# A nanobody against a DUF4397 domain-containing protein

The target was a DUF4397 domain-containing protein from Chlorobiales.

Target sequence, possibly a single domain: MTRLFLYQTIVFSLLGLSWAACGNGLEPDFRAESANARGRFRGTITFRNWPPPVPDSLQPDSLRELLFVVYRTPPSAALFLDPNNLADTIFLRRAFYRPTFQIDREIAAGTYQYVAVAQQFRGFVLDPNNWRPVGVFGGSPSNPTGAPMVIQPNQITTNVDIDVDFWRPLPFPR

Starting nanobody, numbered sequentially rather than by an antibody scheme: DVQLVESGGGLVQPGGSLRLSCAASESDFSEFSMAWYRQGPGEQRELVAVINIGGTPQYADSVKGRFTISRDNAKNMVYLLMSNLRPEDTAVYYCNRFLSIPWGQGTQVTVSS

The predicted pose of the binder on its target:
Amino acid sequence: MTRLFLYQTIVFSLLGLSWAACGNGLEPDFRAESANARGRFRGTITFRNWPPPVPDSLQPDSLRELLFVVYRTPPSAALFLDPNNLADTIFLRRAFYRPTFQIDREIAAGTYQYVAVAQQFRGFVLDPNNWRPVGVFGGSPSNPTGAPMVIQPNQITTNVDIDVDFWRPLPFPR
Amino acid sequence: DVQLVESGGGLVQPGGSLRLSCAASESDFSEFSMAWYRQGPGEQRELVAVINIGGTPQYADSVKGRFTISRDNAKNMVYLLMSNLRPEDTAVYYCNRFLSIPWGQGTQVTVSS
Repeated sequence: MTRLFLYQTIVFSLLGLSWAACGNGLEPDFRAESANARGRFRGTITFRNWPPPVPDSLQPDSLRELLFVVYRTPPSAALFLDPNNLADTIFLRRAFYRPTFQIDREIAAGTYQYVAVAQQFRGFVLDPNNWRPVGVFGGSPSNPTGAPMVIQPNQITTNVDIDVDFWRPLPFPR
Repeated sequence: DVQLVESGGGLVQPGGSLRLSCAASESDFSEFSMAWYRQGPGEQRELVAVINIGGTPQYADSVKGRFTISRDNAKNMVYLLMSNLRPEDTAVYYCNRFLSIPWGQGTQVTVSS
């Protein structure tokens, strides 16, 4: 009962506005809320060949940052740091030196063309040359761009699994 | 997760200065690289500055030498000192963890005579 009050208050900001969707005199499209509908995705990141613990953060192959990233369109290396195409991130700090990390996320429905784990392995964070993909959903040496993740409204997409091998990075998409 | 509140924007004349502030609510603030972004009228959001965990800054070419990013981990604060402001610096400025979403409301900076 109480939970409805909060959402009804948003609708009942009949303080004149939420009923704009309802009060246009033209029936509010009940599906208008579902135009921004969301789904979920779940999967496992499996890690192999972790870089050694860092005594010197300037050495190649150091583990400075590690991100799970979701992009709407595949980024080139130059556009990897462009925030405008990024749909989701997870900082994988809690996964450091563990065999696996579990993904369970909500996201807007749609198709996401590039889903990856990226490592900052050297240098400064703003230089794209200091980043490399170390695992790609549906990716392999023969398909380094990987496969799309399709999220349907109010459904769970399972098996979004990524194998990360720090010895076998992949190129960024072209 | 971290909630971030930007403040310190306003109207300023060309050549002027402003200091933006970003307050974070989480105790793990010191564990993230923090960034300022901006979005001008009709433009896409762009990275302005980043400060890593160790306090090392890096800047977009368009603001090098004019802007200074800093952090205070004891207060969970990030700052952007903007000097020698130009009309093209007019934007909504956002603070966030580097490469993170979602975005806060931002703080408006308007550089106009």

No binder here was made or tested; all structures and binding effects are predictions.

## The aromatic residues of CDR3 and CDR1

Round 1 combined p.Phe98Asn and p.Leu99Phe in the binder's CDR3. Phe98 had rested against the target's Leu81, Val125 and Leu126, while Leu99 touched Leu67, Leu81 and Leu86 and made a backbone hydrogen bond to Thr89. The mutant was classed as strongly affinity-reducing in the prediction. No reliable pose emerged. Asparagine probably suited that greasy surface poorly, though a bulkier residue 99 could also have interfered.

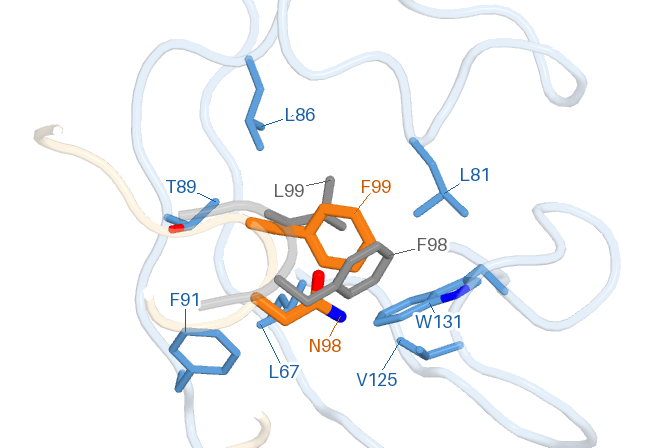
The swaps p.Phe98Asn and p.Leu99Phe, with old side chains gray, new ones orange, and target residues including Leu67, Leu81 and Val125 blue. Throughout, dashed lines are the polar contacts of just the one model drawn; a bond that most other predictions lack is treated as absent in the text.

Round 2 paired p.Phe98Gln with p.Phe32Leu in CDR1, where Phe32 had lain against the target's Phe91 and Arg93. Through these swaps, predicted affinity fell steeply. Again the binder could not be placed with confidence. Both rounds had made position 98 polar, suggesting that its ring mattered, although neither changed it alone.

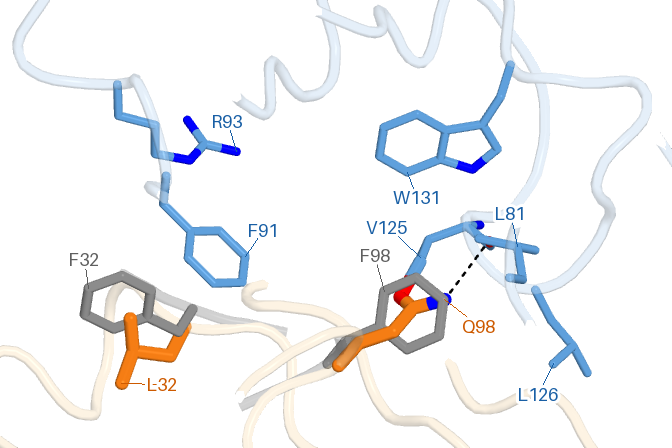
The swaps p.Phe32Leu and p.Phe98Gln near target Leu81, Phe91, Arg93 and Val125.

## CDR2 and the target's Phe124–Leu126 loop

Round 3 tried p.Val50Leu at a CDR2 valine that touched the target's Val125 and Leu126. The swap left the modelled hold looser than that of the current lead, still the starting design. Leucine kept both contacts, but binder Thr56 lost target Phe124. The longer side chain may have nudged the loops apart.

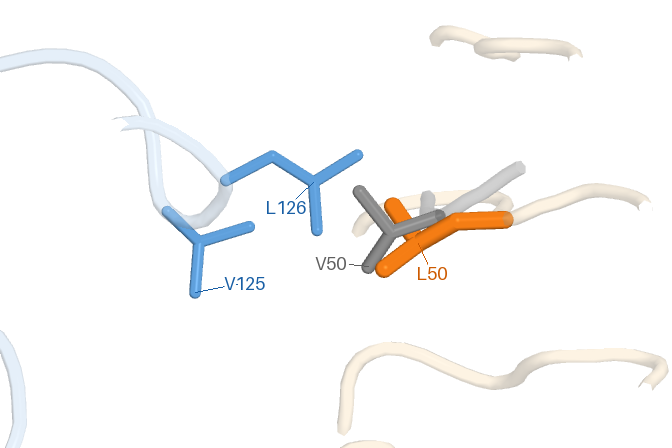
The swap p.Val50Leu beside target Val125 and Leu126.

Round 4 introduced p.Phe32Tyr and p.Gln58Glu. Phe32 had touched the target's Phe91 and Arg93; Gln58, in CDR2, had touched Phe124 and Leu126 and hydrogen-bonded to the Leu126 backbone. Predicted binding was higher, and this design became the current lead.

Glu58 contacted all three loop residues and bonded to the backbones of both Val125 and Leu126. A carboxylate accepts hydrogen bonds well from backbone NH groups, a plausible benefit, though the swaps were not separated. Tyr32 kept only Phe91. Binder Leu99 gained target Phe80, while binder Glu31 and Thr56 lost target Arg93 and Phe124, respectively.

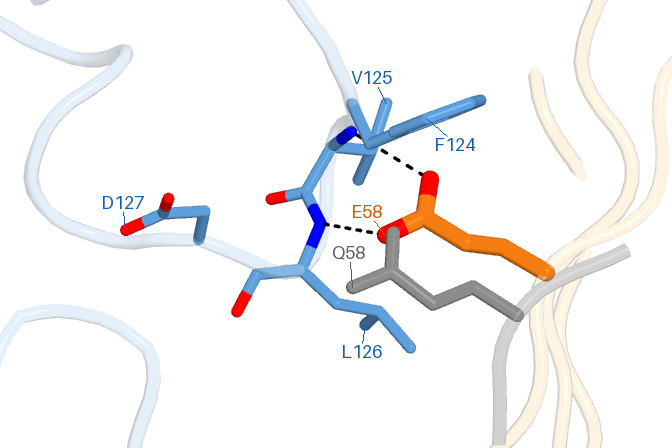
The swap p.Gln58Glu beside target Phe124, Val125 and Leu126.

## CDR3 and the surrounding contacts

Round 5 made p.Ile101Phe in CDR3, where isoleucine had lain on the target's Ala87 and Asp88. With it in place, the binder was predicted to underperform the current lead. The ring additionally reached target Leu86, but binder Leu99 lost target Phe80 and binder Trp103 lost target Pro83. Its bulk apparently disturbed neighbouring packing.

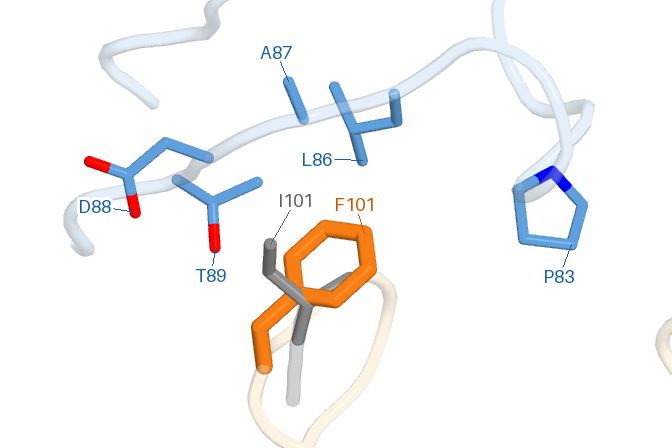
The swap p.Ile101Phe near target Leu86, Ala87 and Asp88.

Round 6 combined p.Glu58Gly and p.Phe98Lys. Glu58 had gripped the target's Phe124–Leu126 loop, and Phe98 now sat against Leu81, Val125 and Trp131. The predicted classification was strongly affinity-reducing. No dependable pose was found. Glycine removed the side chain that bonded to the loop and lysine brought charge to a hydrophobic site, so either could have been responsible.

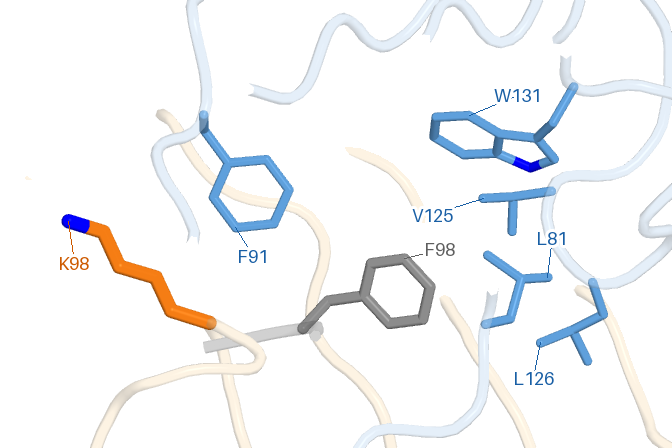
The swap p.Phe98Lys near target Leu81, Val125 and Trp131.

Round 7 tested p.Asp28Glu at a CDR1 aspartate that formed a salt bridge with the target's Arg94. Computed affinity held about steady, and the current lead stayed. Glutamate kept the bridge, suggesting that the flexible arginine accommodated either length of acid.

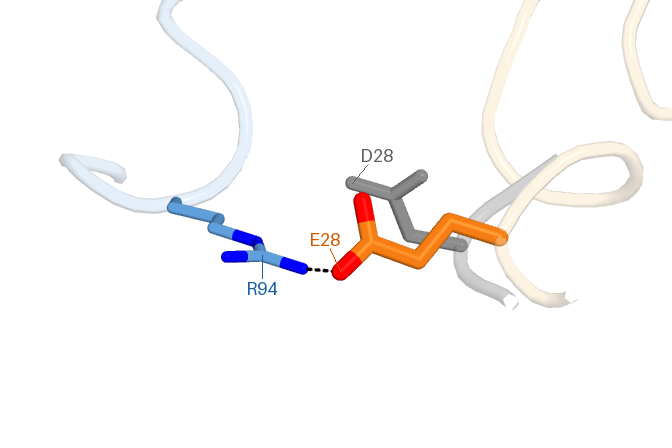
The swap p.Asp28Glu beside target Arg94.

Round 8 brought together p.Val50Asn and p.Ile101Trp. Val50 had touched the target's Val125, and Ile101 its Ala87 and Asp88. The pair left the predicted hold much looser. Asn50 still met Val125, but Trp101 only grazed Leu86 and Ala87. Binder Glu58 lost its bond to target Leu126, binder Phe98 traded target Leu81 for Leu67, and binder Leu99 lost target Phe80. Polarity at 50, bulk at 101, or both may have unsettled the fit.

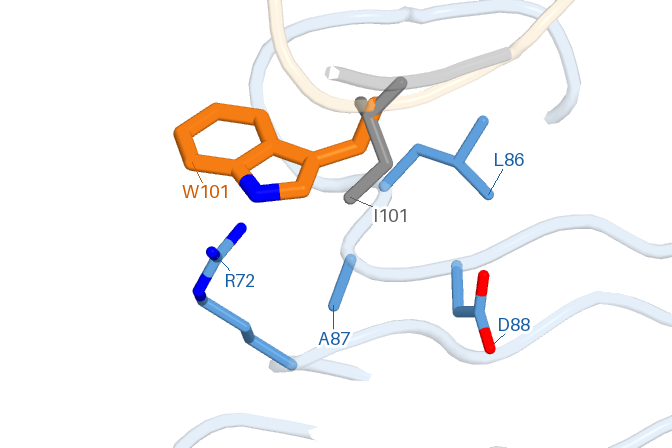
The swap p.Ile101Trp near target Leu86, Ala87 and Asp88.

Round 9 applied p.Glu58Asn and p.Ser100Ala. Glu58 had bonded to the target's Val125 and Leu126 backbones, and Ser100, in CDR3, had touched Phe91. Modelled binding was lower. Ala100 retained Phe91, but Asn58 let go of Val125, perhaps the costlier change. Binder Ile101 also gained target Leu86, while binder Leu99 lost target Phe80.

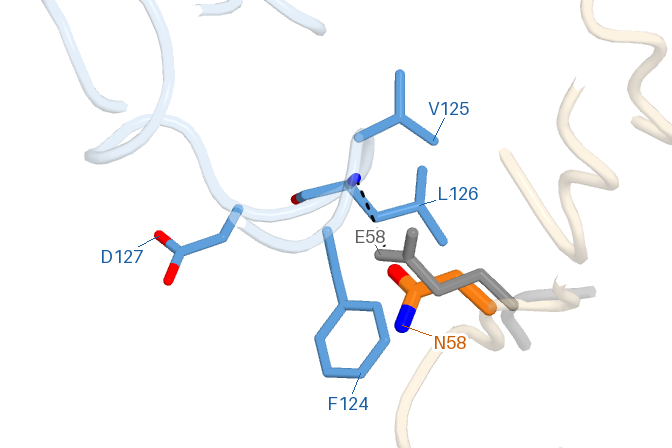
The swap p.Glu58Asn, made alongside p.Ser100Ala, near target Phe124, Val125 and Leu126.

Round 10 took p.Glu58Asn alone, replacing the same loop-binding glutamate. This binder was predicted to fall short of the current lead. Asn58 touched the target's Phe124 and Leu126 but made neither backbone hydrogen bond. This swap therefore sufficed for a loss, probably because the shorter, neutral amide lacked glutamate's reach and charge.

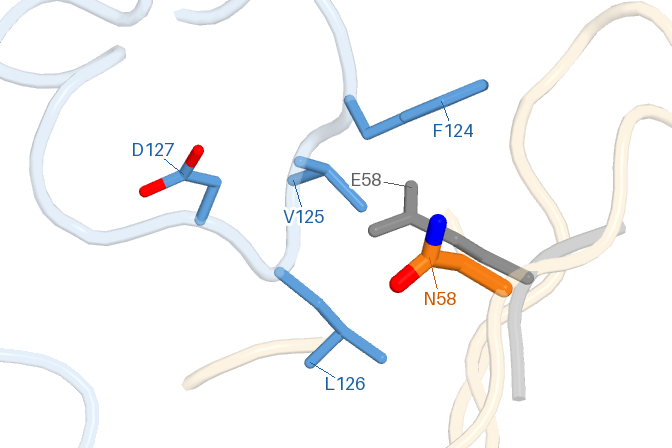
The single swap p.Glu58Asn near target Phe124, Val125 and Leu126.

Round 11 combined p.Tyr32Glu and p.Ile101Leu. Tyr32 had leaned on the target's Phe91, and Ile101 on Ala87 and Asp88. The prediction classed the mutant as affinity-reducing. Glu32 still touched Phe91, whereas Leu101 kept only Ala87. An acid was probably a poorer partner for the target's ring, and leucine's different branching may have fitted less well.

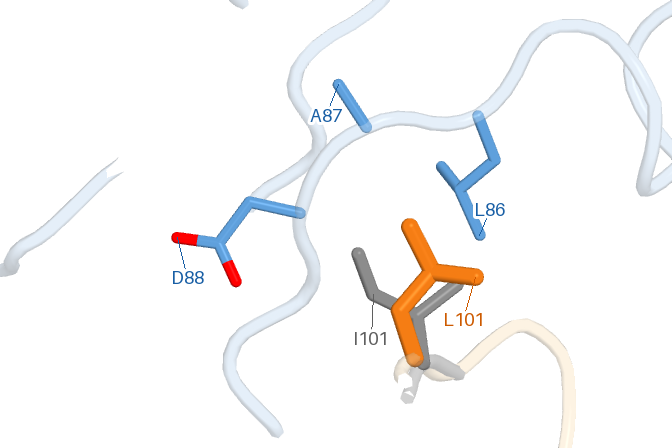
The swap p.Ile101Leu near target Leu86, Ala87 and Asp88.

## CDR1 and CDR3 along the target's strands

Round 12 made p.Ser33Glu in CDR1, where serine had hydrogen-bonded to the target's Glu65. Predicted affinity fell. Glu33 merely brushed target Glu65 and Gln120, and the bond was gone. A hydrogen-bond donor had given way to an acid facing another acid, which likely caused repulsion.

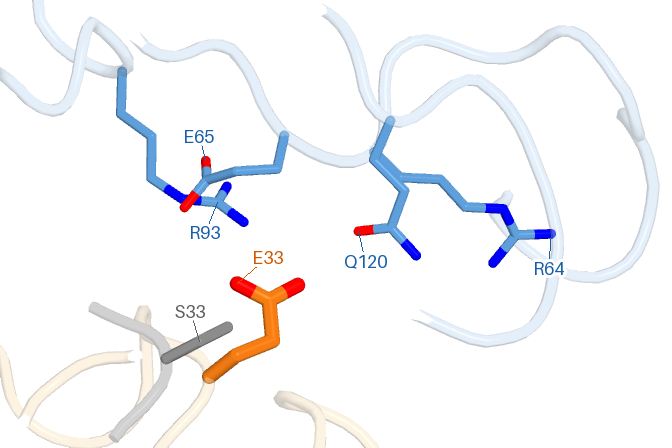
The swap p.Ser33Glu near target Glu65 and Gln120.

Round 13 paired p.Tyr32Phe, restoring the original residue, with p.Leu99His. Tyr32 had touched the target's Phe91; Leu99 had contacted Leu67, Phe80, Leu81 and Leu86, with a backbone bond to Thr89. The swaps left the computed hold tighter, and both passed into the current lead.

Phe32 stayed on Phe91. His99 kept the three target leucines and the Thr89 bond, and added hydrogen bonds to target Tyr71 and the Phe80 backbone in place of packing on Phe80. Histidine's ability to pack and hydrogen-bond at once may have helped, but its effect was not isolated.

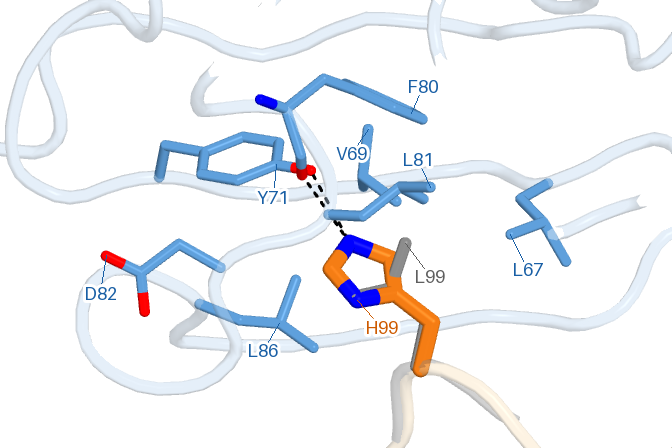
The swap p.Leu99His near target Leu67, Tyr71, Phe80, Leu81 and Leu86.

Round 14 tried p.His99Leu with p.Ser100Gly. His99 had made those bonds to the target's Tyr71 and Phe80, and Ser100 had touched Phe91. Predicted binding was about steady, so the current lead was retained. Leu99 packed against Phe80 again, Gly100 scarcely reached Phe91, and binder Phe98 gained target Leu126. Extra packing may have offset the lost bonds, so histidine did not appear indispensable.

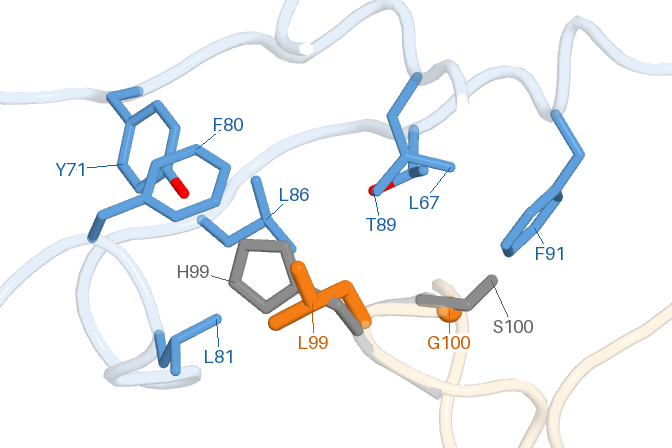
The swaps p.His99Leu and p.Ser100Gly near target Tyr71, Phe80, Leu81 and Phe91.

Round 15 introduced p.Ser33Tyr at the serine that bonded to the target's Glu65. With this swap, the binder was predicted to outperform the current lead, and it took that place.

The pose shifted. Tyr33 lay against target Glu65, Phe91 and Val125 and hydrogen-bonded to Gln120, probably filling space that serine left empty without bringing glutamate's charge. Binder Arg45 gained target Pro83, and binder Phe98 gained target Leu67. There were apparent costs too: binder His99 lost target Leu67 and Tyr71, and binder Arg97 left target Phe91 and approached the like-charged Arg105.

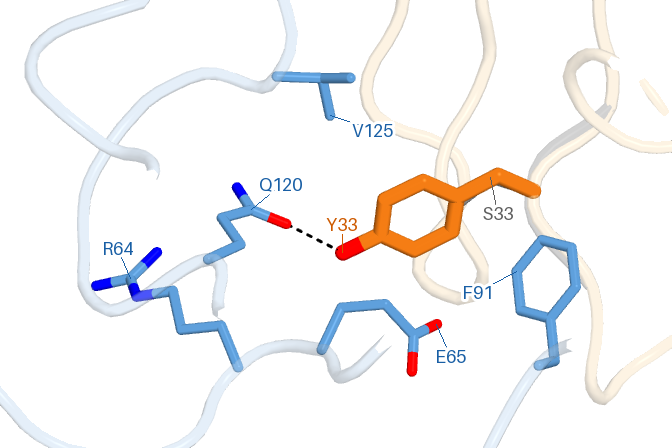
The swap p.Ser33Tyr, with the old binder laid onto the new pose, near target Glu65, Phe91, Gln120 and Val125.

Round 16 combined p.Tyr33Phe and p.Ile101Arg. Tyr33 had made the contacts just described, while Ile101 now touched the target's Asp88 and Ile107 and formed backbone bonds to Asp88 and Arg105. The mutant was classed as strongly affinity-reducing in the model.

The pose moved again. Phe33 kept its packing but lacked the hydroxyl that had bonded to Gln120. Arg101 lost isoleucine's contacts and sat near target Arg105. Among other rearrangements, binder Phe98 lost target Phe91 and Trp131. Charge repulsion and the missing bond could both have contributed.

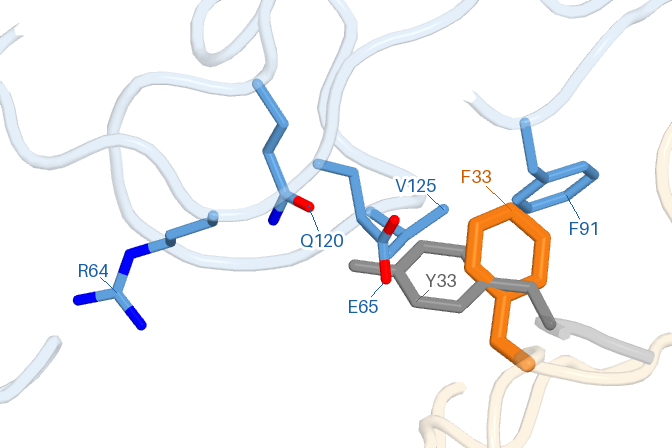
The swap p.Tyr33Phe near target Glu65, Phe91, Gln120 and Val125.

## What this target wants from a binder

The best design came from round 15 and differed from the start by p.Ser33Tyr, p.Gln58Glu and p.Leu99His. It was predicted to bind far better than the starting nanobody, with a confidently modelled interface.

Final sequence: DVQLVESGGGLVQPGGSLRLSCAASESDFSEFYMAWYRQGPGEQRELVAVINIGGTPEYADSVKGRFTISRDNAKNMVYLLMSNLRPEDTAVYYCNRFHSIPWGQGTQVTVSS

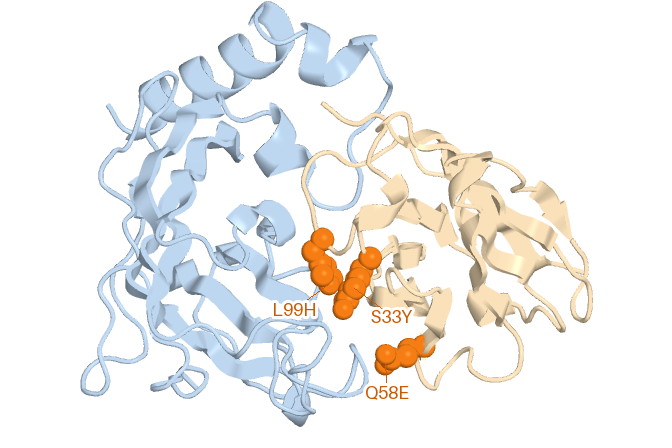
The whole final complex, with the target pale blue, the binder pale orange, and side chains that differ from the start as orange spheres.

The predictions favored a hydrophobic centre, with binder Phe98 against target Leu67, Leu81, Phe91, Val125 and Trp131. Around it, they favored binder Tyr33 for packing and a bond to target Gln120, and binder Glu58 for the backbone of the target's Val125 and Leu126. Compact, beta-branched Val50 and Ile101 suited the binder, as did an aromatic residue at 32 against target Phe91. Binder position 99 accepted histidine or leucine, and position 28 either acid opposite target Arg94. The framework contacts, including binder Arg45 with target Asp29 and Pro83, were never varied.

On the binder, the predictions argued against an acid at 33, asparagine at 58, leucine at 50 and phenylalanine at 101. Polar or charged residues at 98 and arginine at 101 also looked worth avoiding, although they were only tried alongside other swaps.